The target is an HPr family phosphocarrier protein from a Deltaproteobacteria bacterium.

Target sequence: MADESNLRAQLTLKNKQGLHARAAAVFVRALAGLKAEVSVTWQDRVVNGRSMLDLMTLGAPYGSVLEIQINGADADAALAALSKVAEDRFYEE

Starting nanobody binder, numbered sequentially along the chain: QVQLQESGGGLVQAGGSLRLSCAASGSTYSILAMGWYRQAPGKEREFVAGILRDGDTFYADSVKGRFTISRDNDTVYLQMNSLKPEDTAVYYCAAVALRRGVRSRPITYWGQGTQVTVSS

A model of the two together, with the target as the first chain:
Amino acid sequence: MADESNLRAQLTLKNKQGLHARAAAVFVRALAGLKAEVSVTWQDRVVNGRSMLDLMTLGAPYGSVLEIQINGADADAALAALSKVAEDRFYEE
Amino acid sequence: QVQLQESGGGLVQAGGSLRLSCAASGSTYSILAMGWYRQAPGKEREFVAGILRDGDTFYADSVKGRFTISRDNDTVYLQMNSLKPEDTAVYYCAAVALRRGVRSRPITYWGQGTQVTVSS
Repeated sequence: MADESNLRAQLTLKNKQGLHARAAAVFVRALAGLKAEVSVTWQDRVVNGRSMLDLMTLGAPYGSVLEIQINGADADAALAALSKVAEDRFYEE
Repeated sequence: QVQLQESGGGLVQAGGSLRLSCAASGSTYSILAMGWYRQAPGKEREFVAGILRDGDTFYADSVKGRFTISRDNDTVYLQMNSLKPEDTAVYYCAAVALRRGVRSRPITYWGQGTQVTVSS
């Protein structure tokens, strides 16, 4: 009961296209195999961070700051993975 | 406006297979992605599978290796193999689309849902 992690963080979209289809796909793939629930909030909308379709509906443009909430045994690993892909501009310009 | 027409649901024994179809129609929109969600009684809707315009595919961990999503133009299919009672749910087709020539947020359009029931 005492081993659950709950993390909150911010991710800034530094890729020119923002959270479009390709970036949403990269986001979801970064979480593959990790035991963590991920919620993404932007402009008062909360979506499931495991769903690339849900992420796309945010329509968050370049420069947006996403609020990330991560719960689960692998929360630290999930945050590290998401931070890295965001820092790498989702492998695009 | 995008309209989604689902078919292929039904009752099947555990270990069996079903194939869902969803055809999208409508004008003035660019469909960026299509996919499937499901909702079991008393649970929240959950993502099942999605496919991008370029054919790249994504699956929930719970269905990987058993379900295959595919697309032919604006029709999406979900081949469901090795079905389990836990797969019992209403399956909803979804499409994420943009209005052509307008800077706007993508909009998700939903089908009416098709029941899939897996008996043990």

All structures and binding effects described here are computed predictions, not measurements.

## Round 1

Introducing A33W/D56Q into the starting binder decreases its predicted affinity for the target. Originally, Ala33 in CDR1 rests against target Met56, and Asp56 in CDR2 forms a salt bridge with target Arg22. The variant cannot be placed reliably on the target, so its contacts are unknown. Tryptophan may crowd the methionine and glutamine gives up the charge pairing, but the two effects cannot be separated.

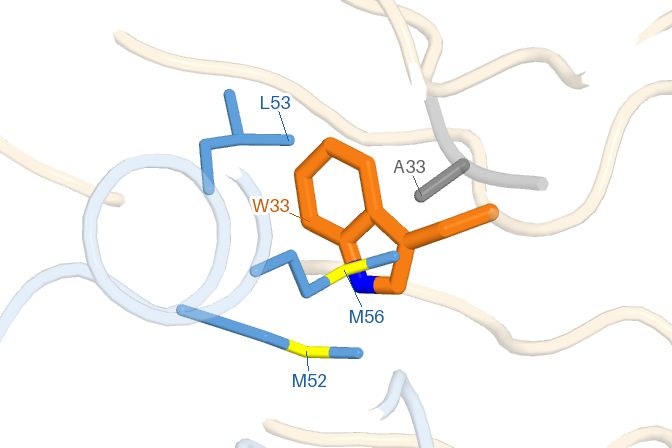
A33W near target Met52, Leu53 and Met56, with the old side chain in gray, the new one in orange and target residues in blue. Dashes in these pictures mark polar contacts in a single prediction; a bond that most other predictions lack is treated as absent in the text.

## Round 2

If the starting binder is edited by L52F/F58W, it is expected to bind about as strongly. In CDR2, Leu52 lies against target Ala21 and Met52, and Phe58 against target Ala25, Arg29 and Met52. With the larger rings the pose shifts: Phe52 meets target Leu53 and Met56, and Trp58 meets target Ala21 and Met56.

Binder Leu32 and Val96 gain target Thr57, and binder Thr108 hydrogen-bonds to target Asp54. However, binder Leu32 and Ala33 leave target Met56, and binder Asp54 loses its salt bridge to target Arg22. The exchange appears roughly even, and the starting design remains the running best.

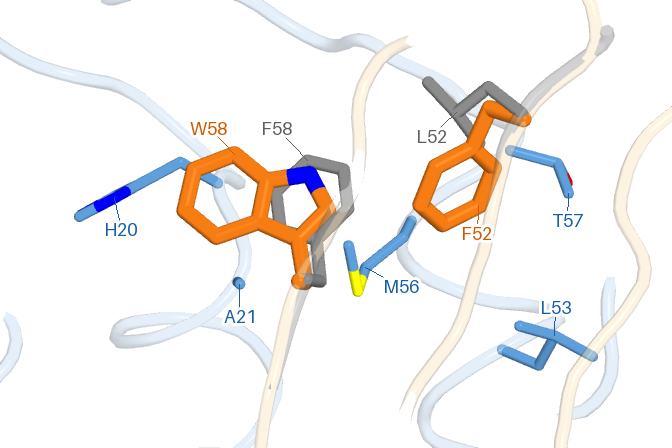
L52F/F58W near target His20, Ala21, Leu53, Met56 and Thr57, with the old binder laid onto the new pose.

## Round 3

For G35Q/T57W, the prediction is reduced binding. Gly35 in CDR1 only grazes target Leu53, while Thr57 in CDR2 makes a backbone hydrogen bond to target Arg29. No dependable pose emerges for the variant. Both mutations add bulk, and either could disturb the fit, so the pair is dropped.

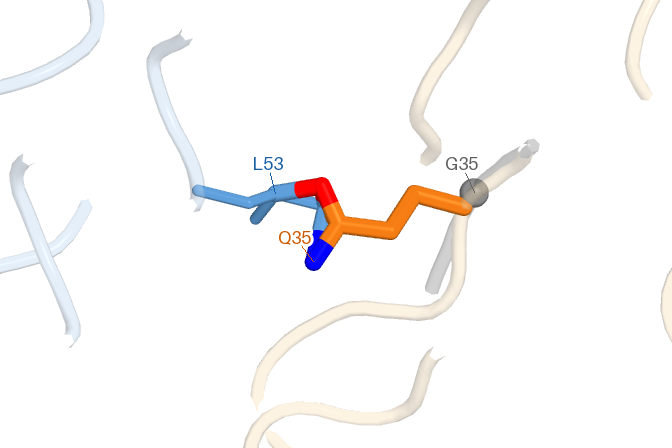
G35Q beside target Leu53.

## Round 4

Under V96Y, the predicted affinity moves downward. Val96 in CDR3 sits against target Leu53 and Met56, a nonpolar helical patch well matched to a compact aliphatic group. The tyrosine variant has no well-defined binding position. A long ring with a polar tip may simply not fit here, and valine is retained.

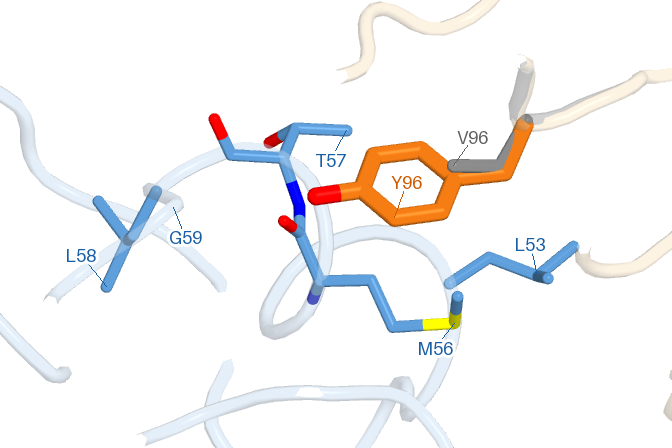
V96Y near target Leu53, Met56, Thr57, Leu58 and Gly59, with the variant laid onto the earlier pose.

## Round 5

For the G35S variant, the interface is modelled to bind worse. The faint contact between binder Gly35 and target Leu53 might suggest room to spare, yet even serine leaves the pose uncertain. Because this mutation stands alone, it suggests that position 35 needs either the empty space or the backbone freedom of glycine.

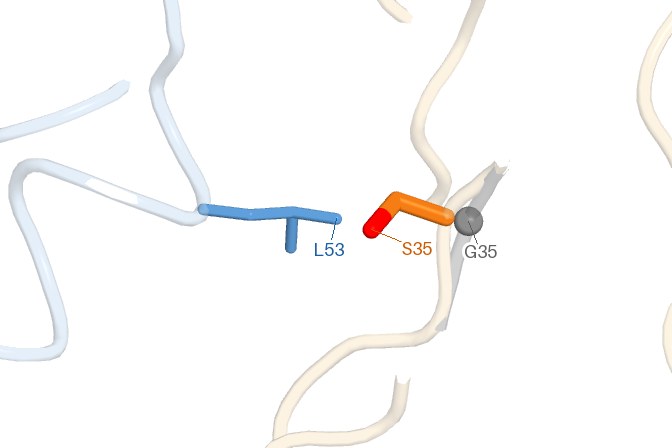
G35S beside target Leu53, with the variant laid onto the earlier pose.

## Round 6

Introducing G35E/P106D lowers the predicted affinity. Binder Gly35 brushes target Leu53, and Pro106 in CDR3 lightly touches target Met56, Thr57 and Gly59. The variant again lacks a reliable pose. Placing carboxylates beside uncharged residues could be costly, as could losing the rigidity of proline. Replacing Gly35 may be enough by itself, and the starting design is still the running best.

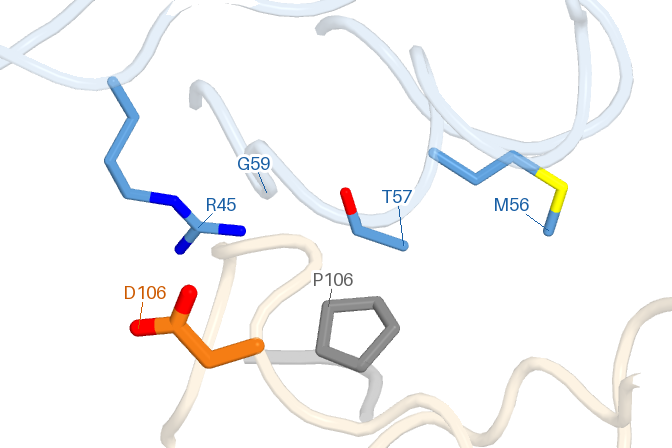
P106D near target Arg45, Met56, Thr57 and Gly59, with the variant laid onto the earlier pose.

## Round 7

With L52T/L98R, the binder is expected to bind more strongly. In CDR2, Leu52 contacts target Ala21 and Met52, whereas the smaller Thr52 keeps only Met52. Position 98 in CDR3 has no persistent target contact as either leucine or arginine. Binder Asp54 and Asp56 lose their salt bridges to target Arg22, and binder Arg105 no longer rests on target Trp42.

These losses do not explain the gain, and neither mutation can be credited alone. Both are carried forward in the new running best.

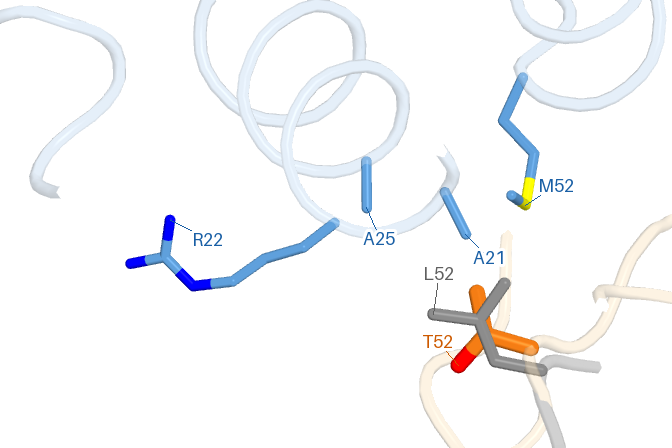
L52T near target Ala21, Arg22, Ala25 and Met52.

## Round 8

For T108L, the prediction is enhanced binding. Thr108 in CDR3 only skims target Thr57, while Leu108 packs against target Leu53. The longer, nonpolar side chain plausibly covers this hydrophobic residue in a way threonine cannot. In the binder framework, Phe47 gives up its own contact with that leucine, and Asp61 gains a hydrogen bond to the backbone of target Gly33. Leu108 joins the running best.

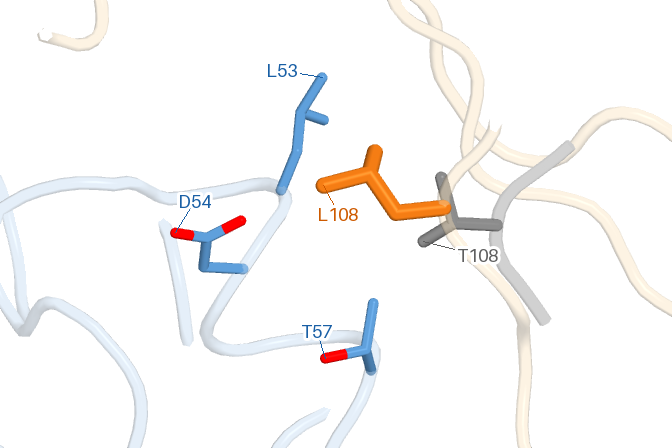
T108L near target Leu53, Asp54 and Thr57.

## Round 9

Under L108V, the computed affinity falls. Binder Val108 touches target Thr57 in place of Leu53, much as threonine did. Binder Tyr37 gains packing against target Asp54, but binder Asp61 loses its bond to target Gly33 and binder Arg105 leaves target Thr57. Since valine is nonpolar but shaped like threonine, the advantage of leucine seems to depend on reach. Leu108 stays.

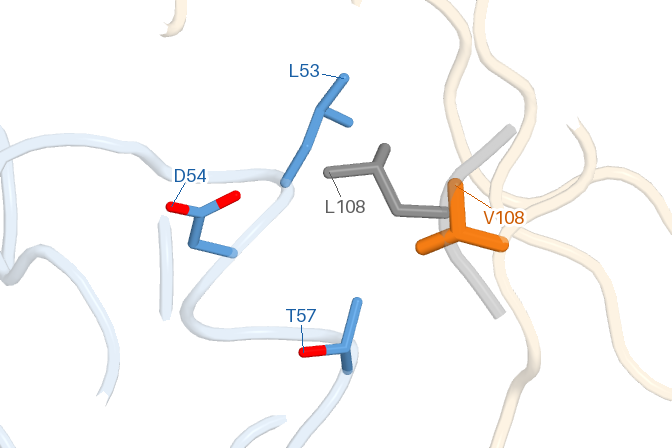
L108V near target Leu53, Asp54 and Thr57.

## Round 10

The R105W/L108Y variant is predicted to bind far worse. In the running best, CDR3 Arg105 hydrogen-bonds to target Gln43 and the backbone of target Leu58, and lies along target Arg45, Thr57 and Leu58. Binder Leu108 covers target Leu53. With both replaced by aromatics, no trustworthy pose is found. Tryptophan removes the like-charge pairing with target Arg45, but lost hydrogen bonds or crowding by either ring may outweigh that relief.

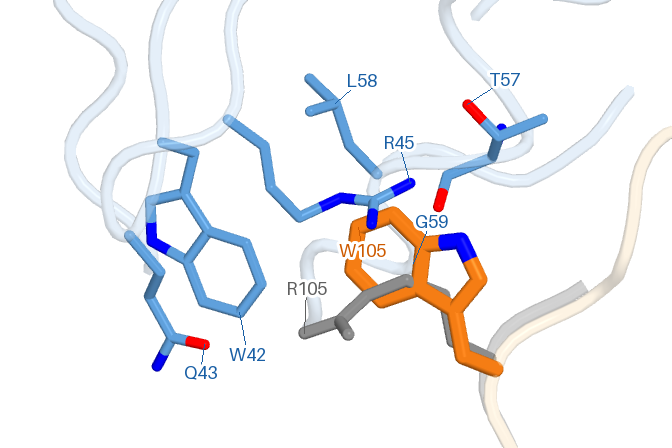
R105W near target Trp42, Gln43, Arg45, Thr57, Leu58 and Gly59, with the variant laid onto the earlier pose.

## Round 11

Introducing A94T/R105H decreases the predicted affinity. Position 94 in CDR3 makes only marginal contact with target Leu53 before and after. Binder His105 still touches target Arg45, but lacks arginine's hydrogen bonds and its packing against target Thr57 and Leu58. Binder Phe47 and Pro106 pick up target Leu53 and Thr57, respectively, while binder Asp61 loses its bond to target Gly33.

Arginine's length and hydrogen-bond donors may be worth the nearby positive charge, although A94T could also contribute to the decline. Neither mutation is kept.

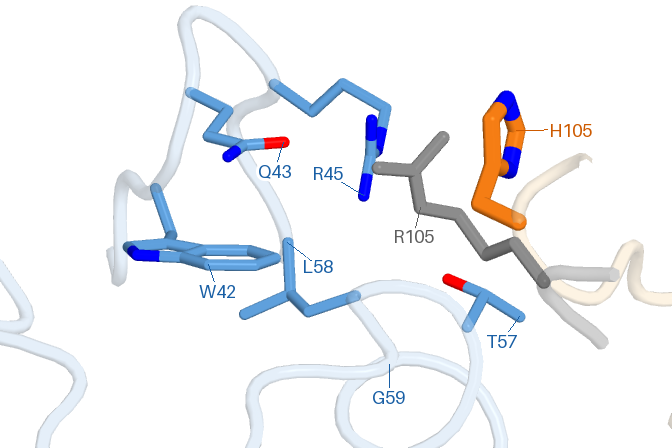
R105H near target Trp42, Gln43, Arg45, Thr57, Leu58 and Gly59.

## Round 12

If the running best is edited by M34Y/F58D, it is expected to bind far more strongly. Position 34 in CDR1 just grazes target Leu53 as either residue. In CDR2, Phe58 lies across target Ala25, Arg29 and Met52, whereas Asp58 settles against target Val28 and Met52 and hydrogen-bonds to the Met52 backbone. Binder Asp56 now contacts target Ala25 and forms a salt bridge with target Arg29, and binder Ala33 reaches target Leu53. Binder Tyr37 loses target Leu53, and binder Asp61 its bond to target Gly33.

Removing the ring may let CDR2 sit better on the target helix, but the share due to Tyr34 is unknown. Both mutations enter the running best.

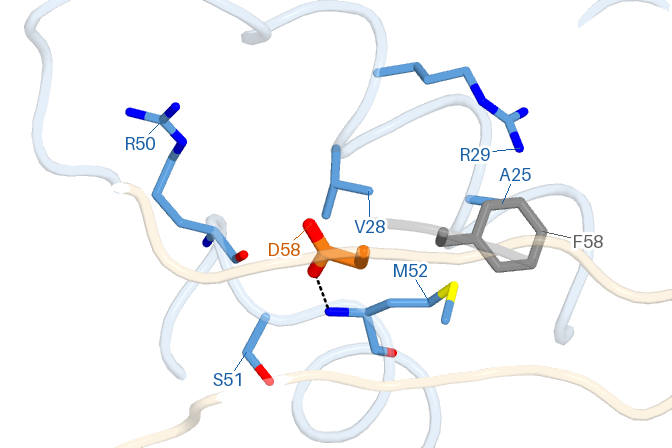
F58D near target Ala25, Val28, Arg29, Arg50, Ser51 and Met52.

## Round 13

For D58V, the prediction is stronger binding. Binder Val58 gives up aspartate's hydrogen bond to the target Met52 backbone, but keeps target Val28 and Met52 and adds Ala25. All three are nonpolar, so a small hydrophobic group probably suits them better than a carboxylate.

Binder Tyr37 regains target Leu53, binder Phe47 meets target Met52, and binder Thr57 recovers its backbone hydrogen bond to target Arg29. Contacts lapse between binder Ala33, Asp56 and Leu108 and target Leu53, Ala25 and Thr57, respectively. This variant becomes the running best.

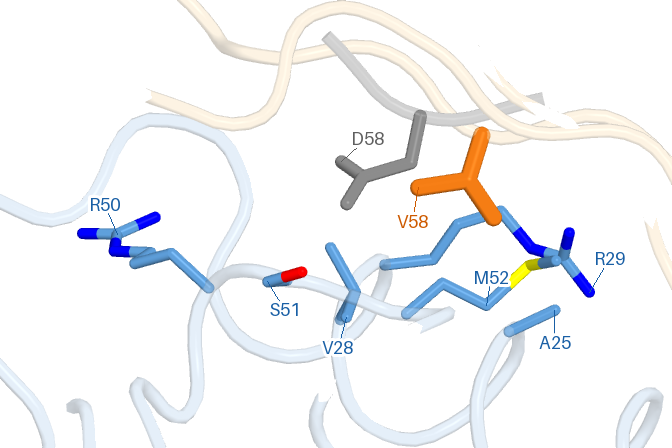
D58V near target Ala25, Val28, Arg29, Arg50, Ser51 and Met52.

## Round 14

Under G35F, the predicted affinity drops sharply. Where binder Gly35 hardly meets target Leu53, Phe35 presses against both target Met52 and Leu53. At the same time, binder Tyr37 loses its hydrogen bond to target Asp54, and binder Phe47 loses target Ser51 and Met52. The ring seems to act as a wedge, making contacts of its own while holding the framework away. As with the earlier replacements, glycine is preferred.

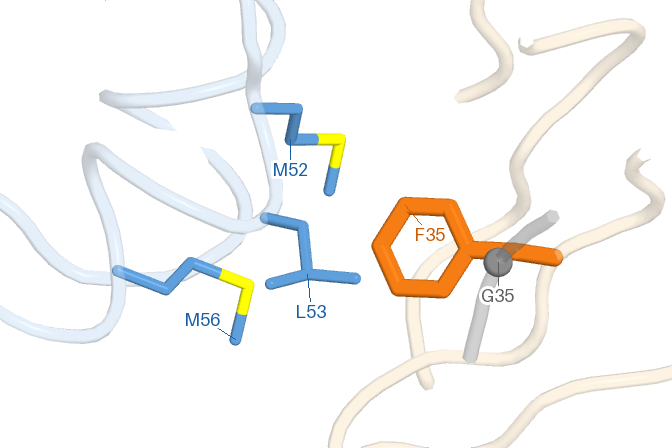
G35F near target Met52, Leu53 and Met56.

## Round 15

For the V58E variant, the interface is modelled to bind worse. Binder Glu58 keeps valine's contacts with target Ala25 and Met52, but leaves target Val28 and forms a salt bridge with target Arg29. Binder Asp56 loses its bridge to the same arginine. The variant thus appears to swap one charge pair for another while sacrificing hydrophobic packing, and Val58 is retained.

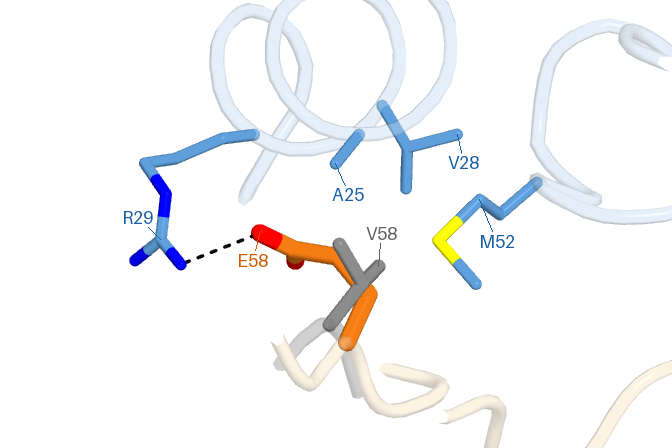
V58E near target Ala25, Val28, Arg29 and Met52.

## Round 16

Introducing T57P/V58F greatly decreases the predicted affinity. Binder Thr57 makes a backbone hydrogen bond to target Arg29, which Pro57 only brushes. Binder Phe58 contacts target Ala25, Arg29 and Met52, as in the starting design, and misses target Val28. The salt bridges from binder Asp56 to target Arg29 and from binder Asp61 to target Arg50 both disappear. Proline may distort the backbone and the ring may be too large, but their contributions are not separable. Both are discarded.

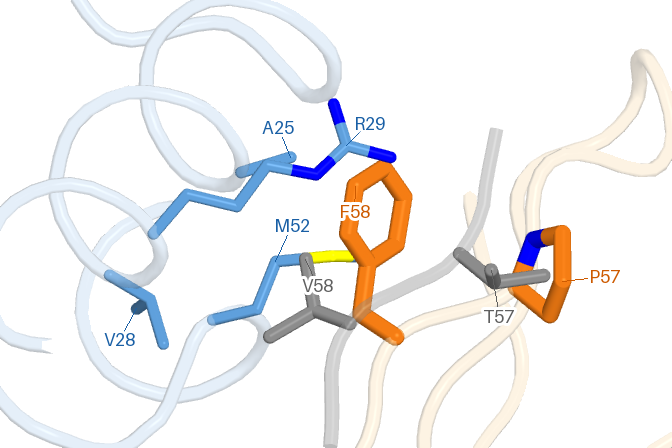
T57P/V58F near target Ala25, Val28, Arg29 and Met52.

## Round 17

With Y34M/V58E, the binder is expected to bind less strongly. Binder Tyr34 lightly touches target Met52 and Leu53, and the restored Met34 only Leu53. Binder Glu58 again trades target Val28 for a salt bridge with target Arg29. That arginine loses its bonds to binder Asp56 and Thr57, and binder Phe47 leaves target Met52. Because V58E alone already weakens predicted binding, this round does not establish the value of Tyr34. The running best is unchanged.

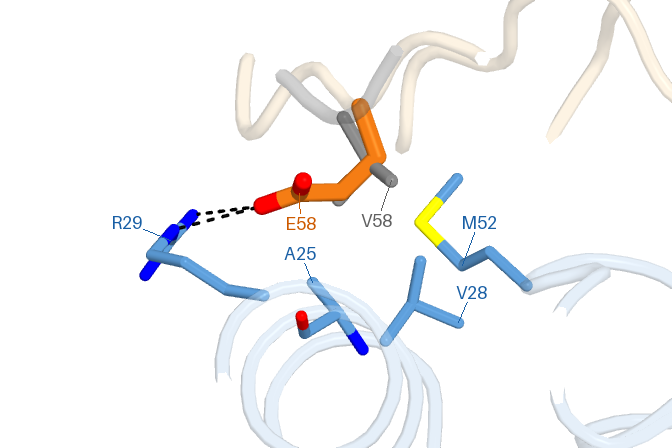
V58E near target Ala25, Val28, Arg29 and Met52.

## Final design

The best design overall comes from round 13 and carries M34Y/L52T/F58V/L98R/T108L relative to the start. It is predicted to bind far better than the starting binder, with a confidently modelled interface.

Final sequence: QVQLQESGGGLVQAGGSLRLSCAASGSTYSILAYGWYRQAPGKEREFVAGITRDGDTVYADSVKGRFTISRDNDTVYLQMNSLKPEDTAVYYCAAVARRRGVRSRPILYWGQGTQVTVSS

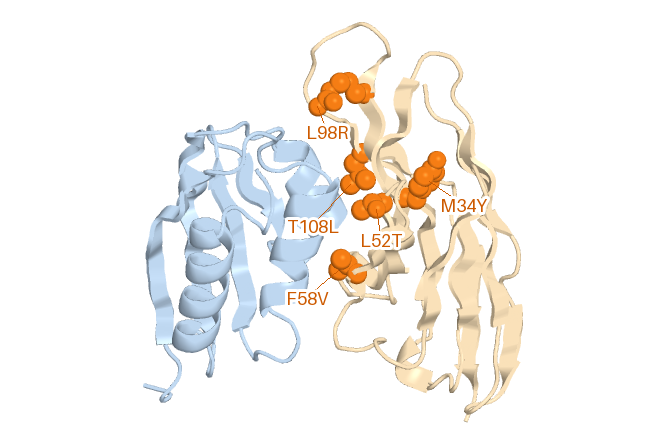
The final complex, with the target in pale blue, the binder in pale orange and side chains that differ from the start as orange spheres.

## What the predictions favor

The predictions favor close-fitting nonpolar side chains over the target's helical patch of Met52, Leu53 and Met56. Binder Leu32, Ala33 and Val96 cover Met56, Val96 and Leu108 cover Leu53, and Phe47 covers Met52. At binder position 108, leucine does better than the shorter threonine or valine. At position 58, compact valine suits target Ala25, Val28 and Met52 better than either acidic residue.

Polar contacts surround this core. Binder Tyr37 hydrogen-bonds to target Ser51 and Asp54, binder Asp56 and the Thr57 backbone engage target Arg29, and binder Asp61 pairs with target Arg50. Binder Arg105 lies along target Arg45, Thr57 and Leu58, and both variants replacing it fare worse, though each carries a second mutation. The starting salt bridges to target Arg22 appear dispensable, and the individual contributions of binder Tyr34, Thr52 and Arg98 remain unresolved.

The predictions disfavor every tested replacement of binder Gly35, tyrosine at position 96, and glutamate at position 58, which competes for an arginine that is already paired. More broadly, no variant adding a large ring at a direct contact improves predicted binding, so the models favor side chains just long enough to reach the target without displacing their neighbors.